Client: The target is a DUF1259 domain-containing protein from the PVC group: MMNKLKYLICLAIGIFGFSNLYSNSQLSKDKYESLTRLKGTYNEKEKVFKAIFPRNDIKISVDNTQLDPFMGLTSWSAFTSVGENKFMVMGDFVLFQDEVNPVMTVFLNRNIDVTALHNHFFYDTPKVYFMHIEGEGSLAHLAGGVKKALDVVKDIRIKNSYPSKNFGGVHISSQNSIDISSLEKIFDTKGLSKDGMAKFVLEDQ

The starting nanobody, numbered sequentially, is: QVQLVESGGGLVQAGGSLRLSCAASGSIFNAINVGWYRQAPGKQRELVAAIQKYDFIFYADSVKGRFTLSRDNAKNTVYLQMNSLKPEDTAVYYCNVVLRGVYWGQGTQVTVSS

Co-folded model of the target and the binder:
């Protein structure tokens, strides 16, 4: 009776061993895609889920050469776990001029940092901007921010099929309540007020 | 001004391998993208493979699993390892580098015989 039980235990162990041969990278990819609702890849070595978003909607040229999306025109986001139910996102978003302020507003309203905003190309038409982001939070919160930014870009291009020169966002009135006297007291120096703006020149002591 | 010079093309039998090299006359470390295009006679040029900044790599479906793109920044060189070559891979292969502008090599011929 003891020998038959030992035989059965050995067979059961052998069967369960095969289930561990399935890729952990595929399981992590599937879990990330389910939770974020973004398509992507999972790098097992770095433990990072990466999604890419090529700009196929507007033809972009640099010095009279049309660029393909994978030749510098691809937005992306990358997610990694930094603790229990705590994640970090990094990303780079390829934006046209009229997408810059609406997309920046999406990220800042969600406490996702905009860490850089810059051009790169000589003679690009239409003008292209690269916005870098970083954030920390729940996966749903971070992925929701990325999806909302992508949706805002989509909505803008539906309403305006070609990018305008306006940055978008709220017009800043020259009529405002900036109290230059209070700022002068804080800075201990005189300021210049013009067109709803206050300017202070502060020397480094 | 960056000059790109391709090499490593030639005639090979189906199932064979070639390694293309693209030597740049200046630094490609800050390239936003490096990659390879190809153009068969009478056809439009198509993107084959590209490495973006932050090591995002693209492969066309027709070459995925057979071609491997890499770069050596110290040598300012981009490589395309082409394995399991098919007659359909016959084309002129062009190196492309995207810096602040877009730069092309003059091309190298790859011919895959049956």
């Amino acid at each position: 009776m003891m020998n038959k039980l030992k035989y059965l235990i050995c067979l059961a162990i052998g069967i369960f061993g095969f289930s561990n041969l399935y890729s952990n990278s595929q399981l992590s990819k599937d879990k990330y895609e389910s939770l974020t609702r973004l398509k992507g890849t999972y790098n097992e070595k770095e433990k990072v889920f990466k999604a890419i978003f090529p700009r196929n909607d507007i033809k972009i040229s640099v010095d009279n050469t049309q660029l393909d999306p994978f030749m510098g025109l691809t937005s992306w986001s990358a997610f990694t776990s930094v603790g229990e139910n705590k994640f970090m996102v990094m990303g780079d978003f390829v934006l046209f001029q009229d997408e810059v302020n609406p997309v920046m507003t999406v990220f800042l309203n969600r406490n996702i940092d905009v860490t850089a905003l810059h051009n790169h190309f000589f003679y690009d038409t239409p003008k292209v901007y690269f916005m870098h982001i970083e954030g920390e939070g729940s996966l749903a919160h971070l992925a929701g921010g990325v999806k909302k930014a992508l949706d805002v870009v989509k909505d803008i291009r539906i309403k305006n099929s070609y990018p305008s020169k306006n940055f978008g966002g709220v017009h800043i009135s020259s009529q405002n309540s900036i109290d230059i006297s209070s700022l002068e007291k804080i800075f201990d120096t005189k300021g210049l007020s013009k067109d709803g703006m206050a300017k202070f020149v502060l020397e480094d002591q | 001004q960056v000059q790109l010079v391709e090499s490593g093309g030639g005639l090979v039998q189906a199932g064979g391998s070639l390694r293309l090299s693209c030597a740049a006359s200046g630094s490609i470390f800050n390239a936003i993208n490096v990659g390879w295009y190809r153009q068969a006679p009478g056809k439009q040029r198509e993107l084959v493979a590209a490495i973006q900044k932050y090591d995002f790599i693209f492969y066309a479906d027709s070459v995925k699993g057979r071609f491997t793109l890499s770069r050596d920044n110290a040598k300012n060189t981009v490589y395309l390892q082409m394995n399991s070559l098919k007659p359909e891979d016959t084309a002129v292969y062009y190196c492309n580098v995207v810096l602040r502008g877009v730069y092309w090599g003059q091309g190298t011929q790859v011919t895959v015989s049956s």

Consultant: Every structure and effect on binding here is computed, not measured.

Client: Is F56R likely to hurt the interaction?

Consultant: Yes, it likely does. The binder's Phe56, in CDR2, lies against the target's Lys50, Ile52 and Trp76. The mutant has no reliable pose, but arginine plausibly fails by bringing positive charge to a greasy patch beside a lysine.

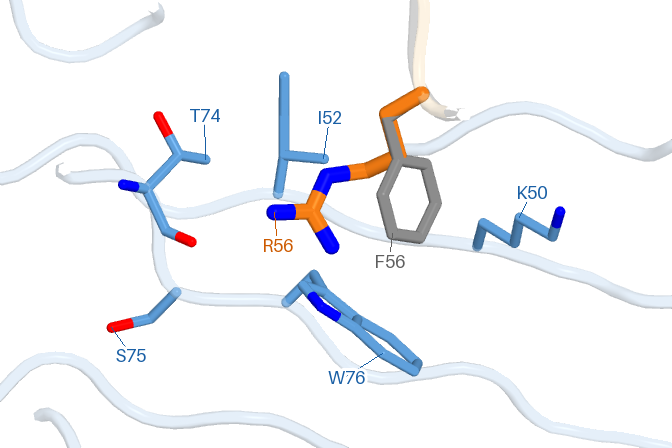
F56R laid onto the earlier pose, with the old side chain gray, the new one orange, and target Lys50, Ile52 and Trp76 blue. Here and below, any dashes link polar atoms that lie close in one sampled model; some don't hold up in repeat predictions, and the text doesn't count them.

Client: Tell me what N33D does to affinity.

Consultant: It is predicted to lower it. Asn33, in the binder's CDR1, touches target Met71 and hydrogen-bonds to the backbone of Phe70. The new pose is uncertain, though aspartate may be costly to bury there.

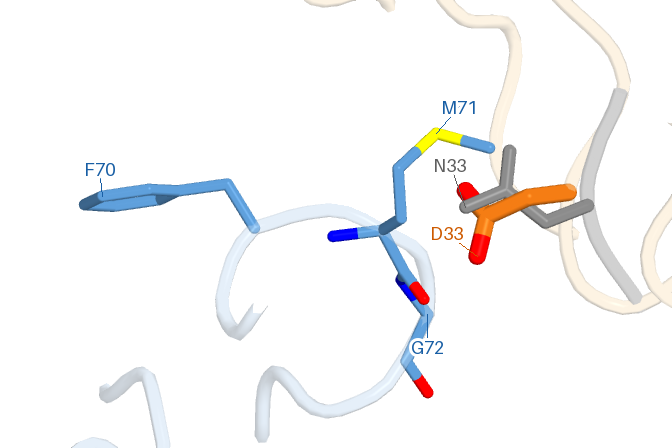
N33D beside target Phe70, Met71 and Gly72.

Client: Does F56S+N96W favour binding or disfavour it?

Consultant: The prediction disfavours it. Serine gives up Phe56's nonpolar bulk, while tryptophan may crowd target Met71, which Asn96 touches from CDR3. With no dependable pose, either could be responsible.

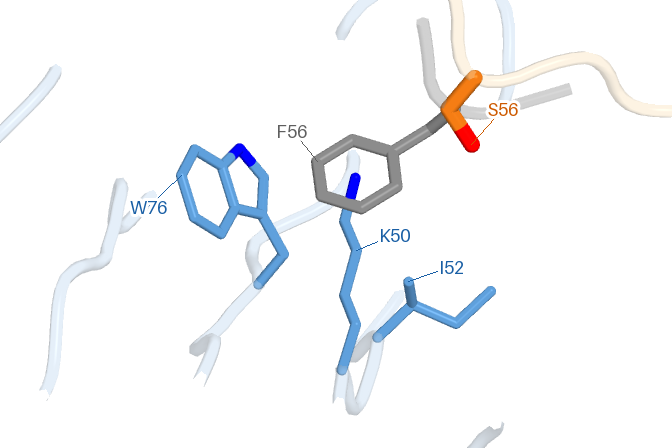
F56S with target Lys50, Ile52 and Trp76.

Client: Would N33W+A50I harm the interaction?

Consultant: Probably, yes. Binder Asn33 sits against target Phe70 and Met71, and Ala50 in CDR2 only grazes them. Enlarging both may overfill that space, although the mutant cannot be placed with confidence.

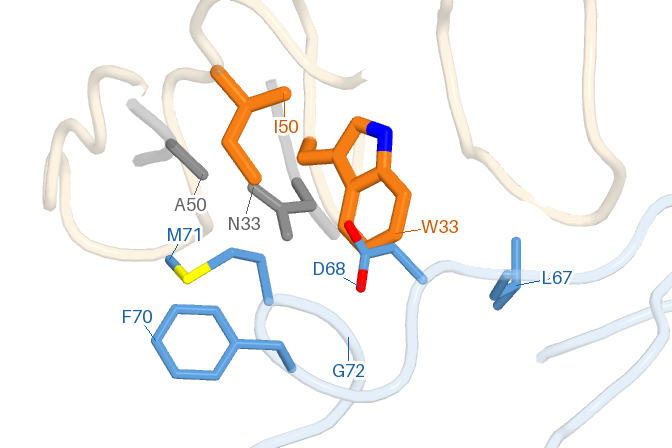
N33W+A50I near target Phe70, Met71 and Gly72.

Client: What does Y54R+F56Y do to affinity?

Consultant: It should lower it. Both original binder rings rest on target Trp76. One becomes charged and the other gains a hydroxyl, perhaps making the pair too polar, but no trustworthy pose shows this.

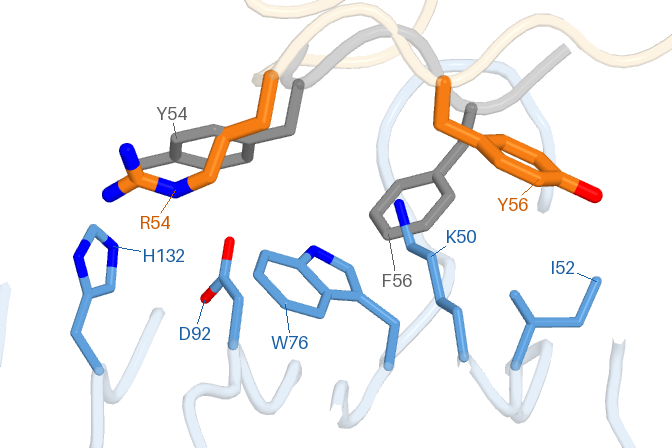
Y54R+F56Y with target Lys50, Ile52 and Trp76.

Client: Is F56E+V102L favourable for binding?

Consultant: It looks unfavourable in the model, and the pose is unresolved. Glutamate could in principle pair with target Lys50, but offers Ile52 and Trp76 little nonpolar surface. Leucine also adds bulk where the binder's Val102 meets target Val62 and Thr65.

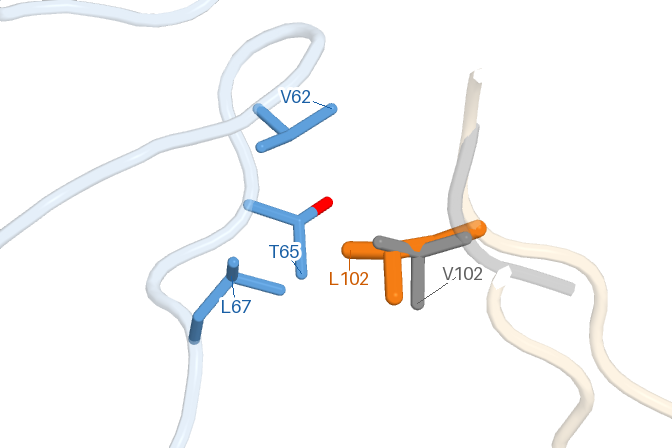
V102L beside target Val62, Thr65 and Leu67.

Client: Is V98I+V102T likely to weaken the interaction?

Consultant: Yes, that is the prediction. In CDR3, Val98 touches target Met71 and Phe121, and Val102 touches Val62 and Thr65. An extra carbon may crowd the first site, or a hydroxyl may suit the second poorly; there is no firm pose to decide from.

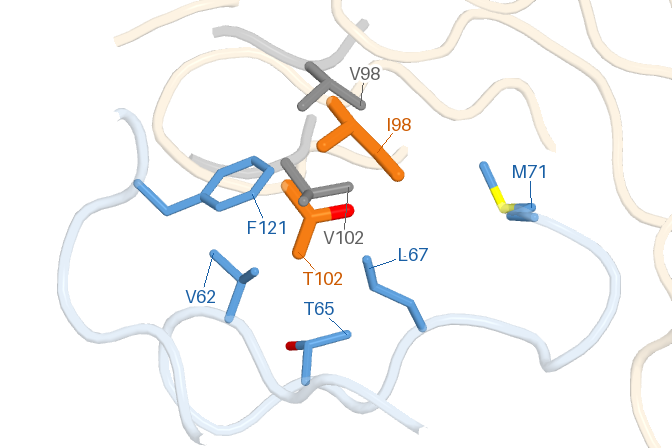
V98I+V102T with target Val62, Thr65, Met71 and Phe121.

Client: Tell me how N33K+R100K affects affinity.

Consultant: Predicted affinity drops sharply, and no convincing pose emerges. Binder Arg100 lies against target Phe122 and pairs with it backbone to backbone, which lysine could also do. I suspect the long, charged replacement for Asn33 beside target Met71 more, though the mutations are not separated.

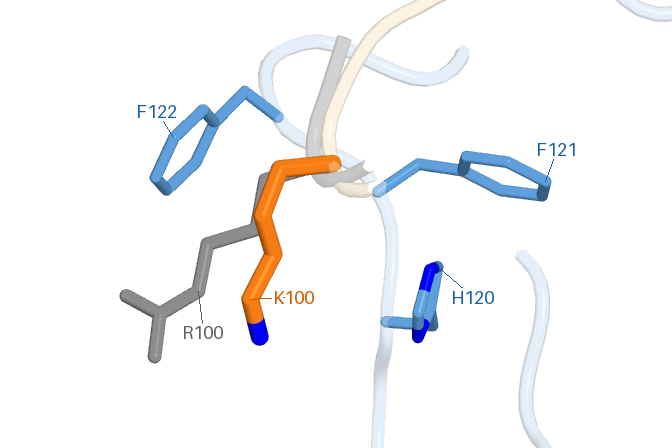
R100K with target His120, Phe121 and Phe122.

Client: Does R100L+G101R favour binding?

Consultant: Yes, the model favours it, and it becomes the working design. Leu100 keeps the backbone bond and packing with target Phe122 and adds His120. Gly101 hardly reached target Val62, whereas Arg101 forms a salt bridge with Asp63 and leans on Phe122 and Tyr123. Those additions seem to outweigh binder Ile32 losing target Gly72, His120 and Phe121.

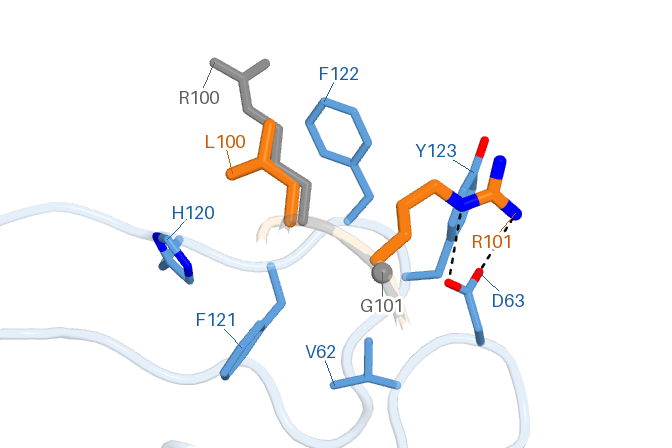
R100L+G101R with target Asp63, His120, Phe122 and Tyr123.

Client: Would adding N33A hurt the interaction?

Consultant: No, it is predicted to help greatly, and it joins the working design. Asn33's hydrogen bond, by now to the backbone of target Gly72, disappears, but alanine still touches Met71. Neighbouring Ile32 recovers target Gly72, His120 and Phe121. A small side chain apparently lets CDR1 settle, which fits the poorer mutants carrying aspartate, tryptophan or lysine here.

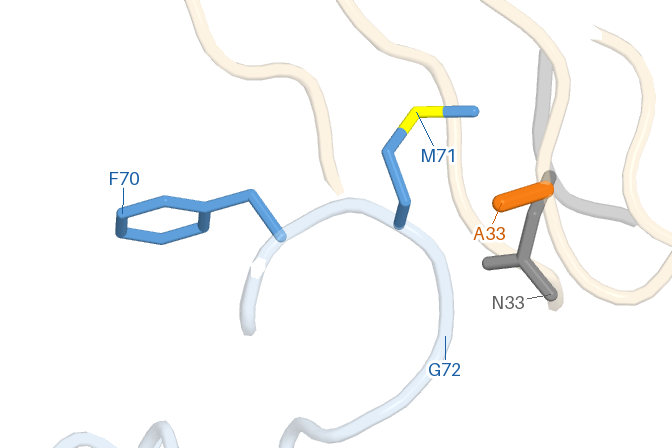
N33A against target Phe70, Met71 and Gly72.

Client: What does F58Y do to affinity?

Consultant: Predicted affinity is about unchanged, so the working design keeps Phe58. Either ring rests on target Phe70 from CDR2, and the hydroxyl finds no new partner.

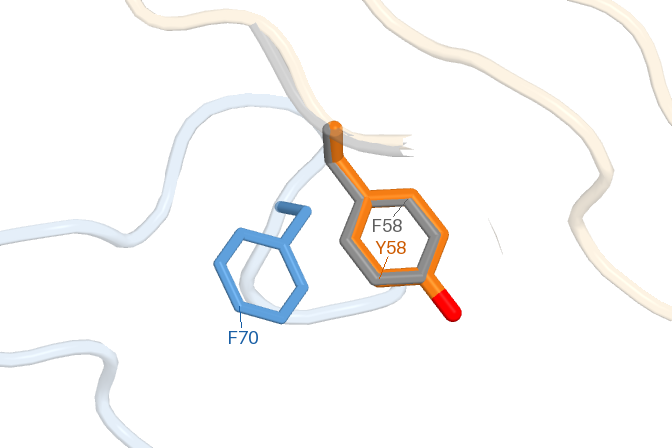
F58Y beside target Phe70.

Client: Does F58V+V102N favour binding or disfavour it?

Consultant: It is expected to disfavour it. Val58 still reaches target Phe70, though with a smaller side chain. Asn102 keeps Val102's contact with target Val62 and backbone bond to Asp63, and adds a hydrogen bond to Val62's backbone. However, the binder's framework Tyr37 loses its hydrogen bond and packing with target Asp68, which may cost more.

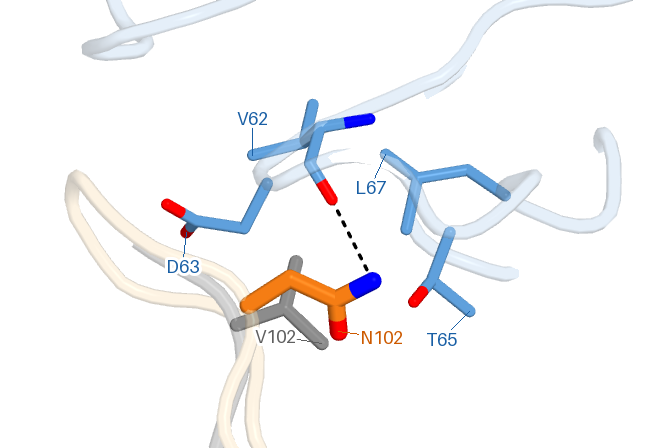
V102N with target Val62 and Asp63.

Client: Is G35S+R101H likely to hurt the interaction?

Consultant: Yes, severely, according to the prediction. His101 still touches target Tyr123, but trades the Asp63 salt bridge for a hydrogen bond and loses Phe122. In CDR1, Gly35 just brushed target Met71, and serine makes no lasting contact. Binder Ile32, Tyr37 and Leu47 also lose packing on target Phe130, Asp68 and Met71, respectively, so the damage seems widespread.

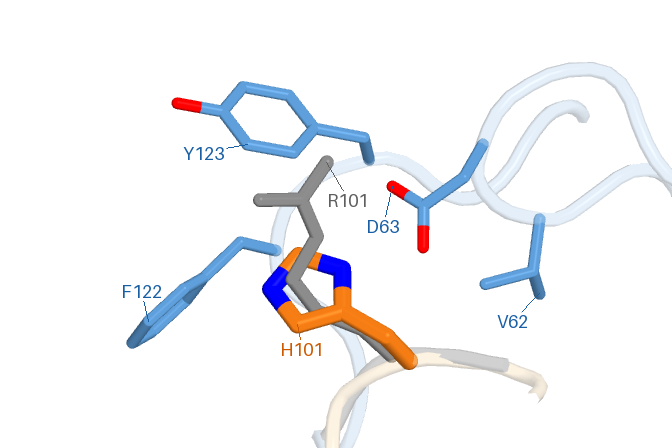
R101H with target Asp63, Phe122 and Tyr123.

Client: Tell me what I32N+L100F does to affinity.

Consultant: The model has it falling. Phe100 keeps leucine's contacts with target His120 and Phe122. Asn32 hydrogen-bonds to His120 and still touches Phe121, but gives up Gly72 and Phe130, while binder Gln52 loses its bond to target Phe70's backbone. A polar group probably replaces isoleucine poorly among these rings.

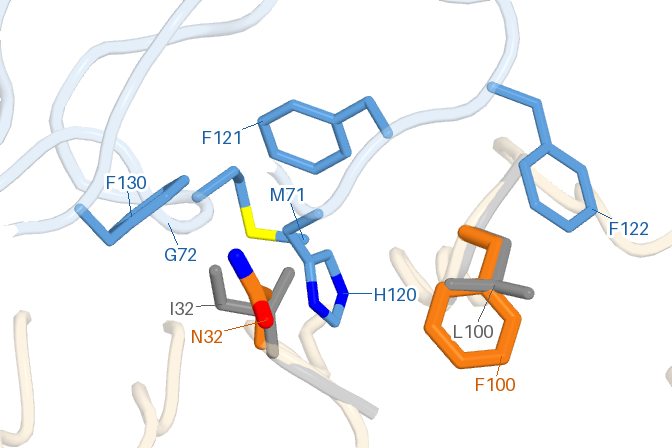
I32N+L100F with target Gly72, His120, Phe121, Phe122 and Phe130.

Client: Is F56I+L100K favourable or unfavourable for binding?

Consultant: Favourable, by prediction, and both mutations are kept. Ile56 leaves target Lys50, holds Ile52 and Trp76, and adds Phe70 and Thr74. Binder Ala50 now meets target Phe70, while Gln52 exchanges its Phe70 contacts and earlier Thr74 bond for bonds to the backbone of Leu73 and Thr74. Lys100 loses target His120 but keeps both interactions with Phe122. The repacking of CDR2 is the likelier benefit, though neither mutation appears alone.

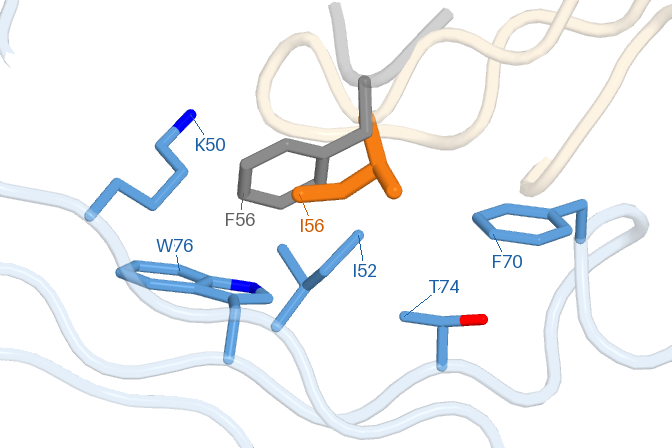
F56I with target Lys50, Ile52, Phe70, Thr74 and Trp76.

Client: Which design is best overall?

Consultant: The one carrying N33A+F56I+R100K+G101R, which has a confidently modelled interface and is predicted to bind far better than the start: QVQLVESGGGLVQAGGSLRLSCAASGSIFNAIAVGWYRQAPGKQRELVAAIQKYDIIFYADSVKGRFTLSRDNAKNTVYLQMNSLKPEDTAVYYCNVVLKRVYWGQGTQVTVSS

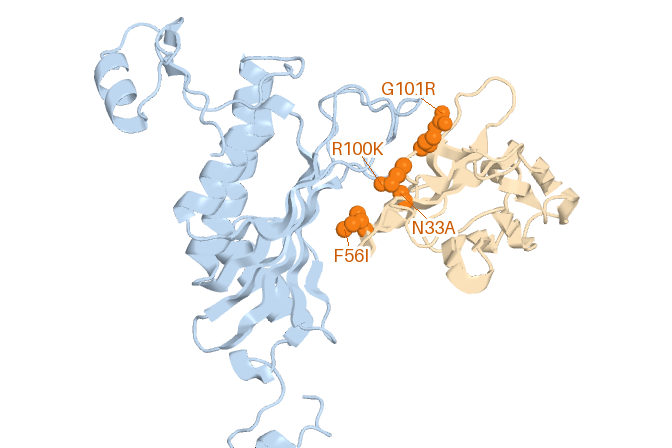
The final complex, with the target pale blue, the binder pale orange and the changed side chains as orange spheres.

Client: What does this target want from a binder?

Consultant: The predictions favour nonpolar packing around the target's Phe70 and Met71 and its loop from His120 to Tyr123. On the binder, that means isoleucine at 32, a small alanine at 33, a hydrophobic residue such as isoleucine at 56, an aromatic ring at 58, and valines at 98 and 102. Position 100 bonds to target Phe122 through its backbone and appears to tolerate several side chains.

The favoured polar anchors are binder Arg101 to target Asp63, Tyr37 to Asp68, and Gln52 to the backbone from Gly72 to Thr74. The predictions argue against bulk or charge at 33, polar residues at 32 or 56, and histidine at 101, although most of that evidence comes from paired mutations. An added hydrogen bond does not appear worth the loss of surrounding packing.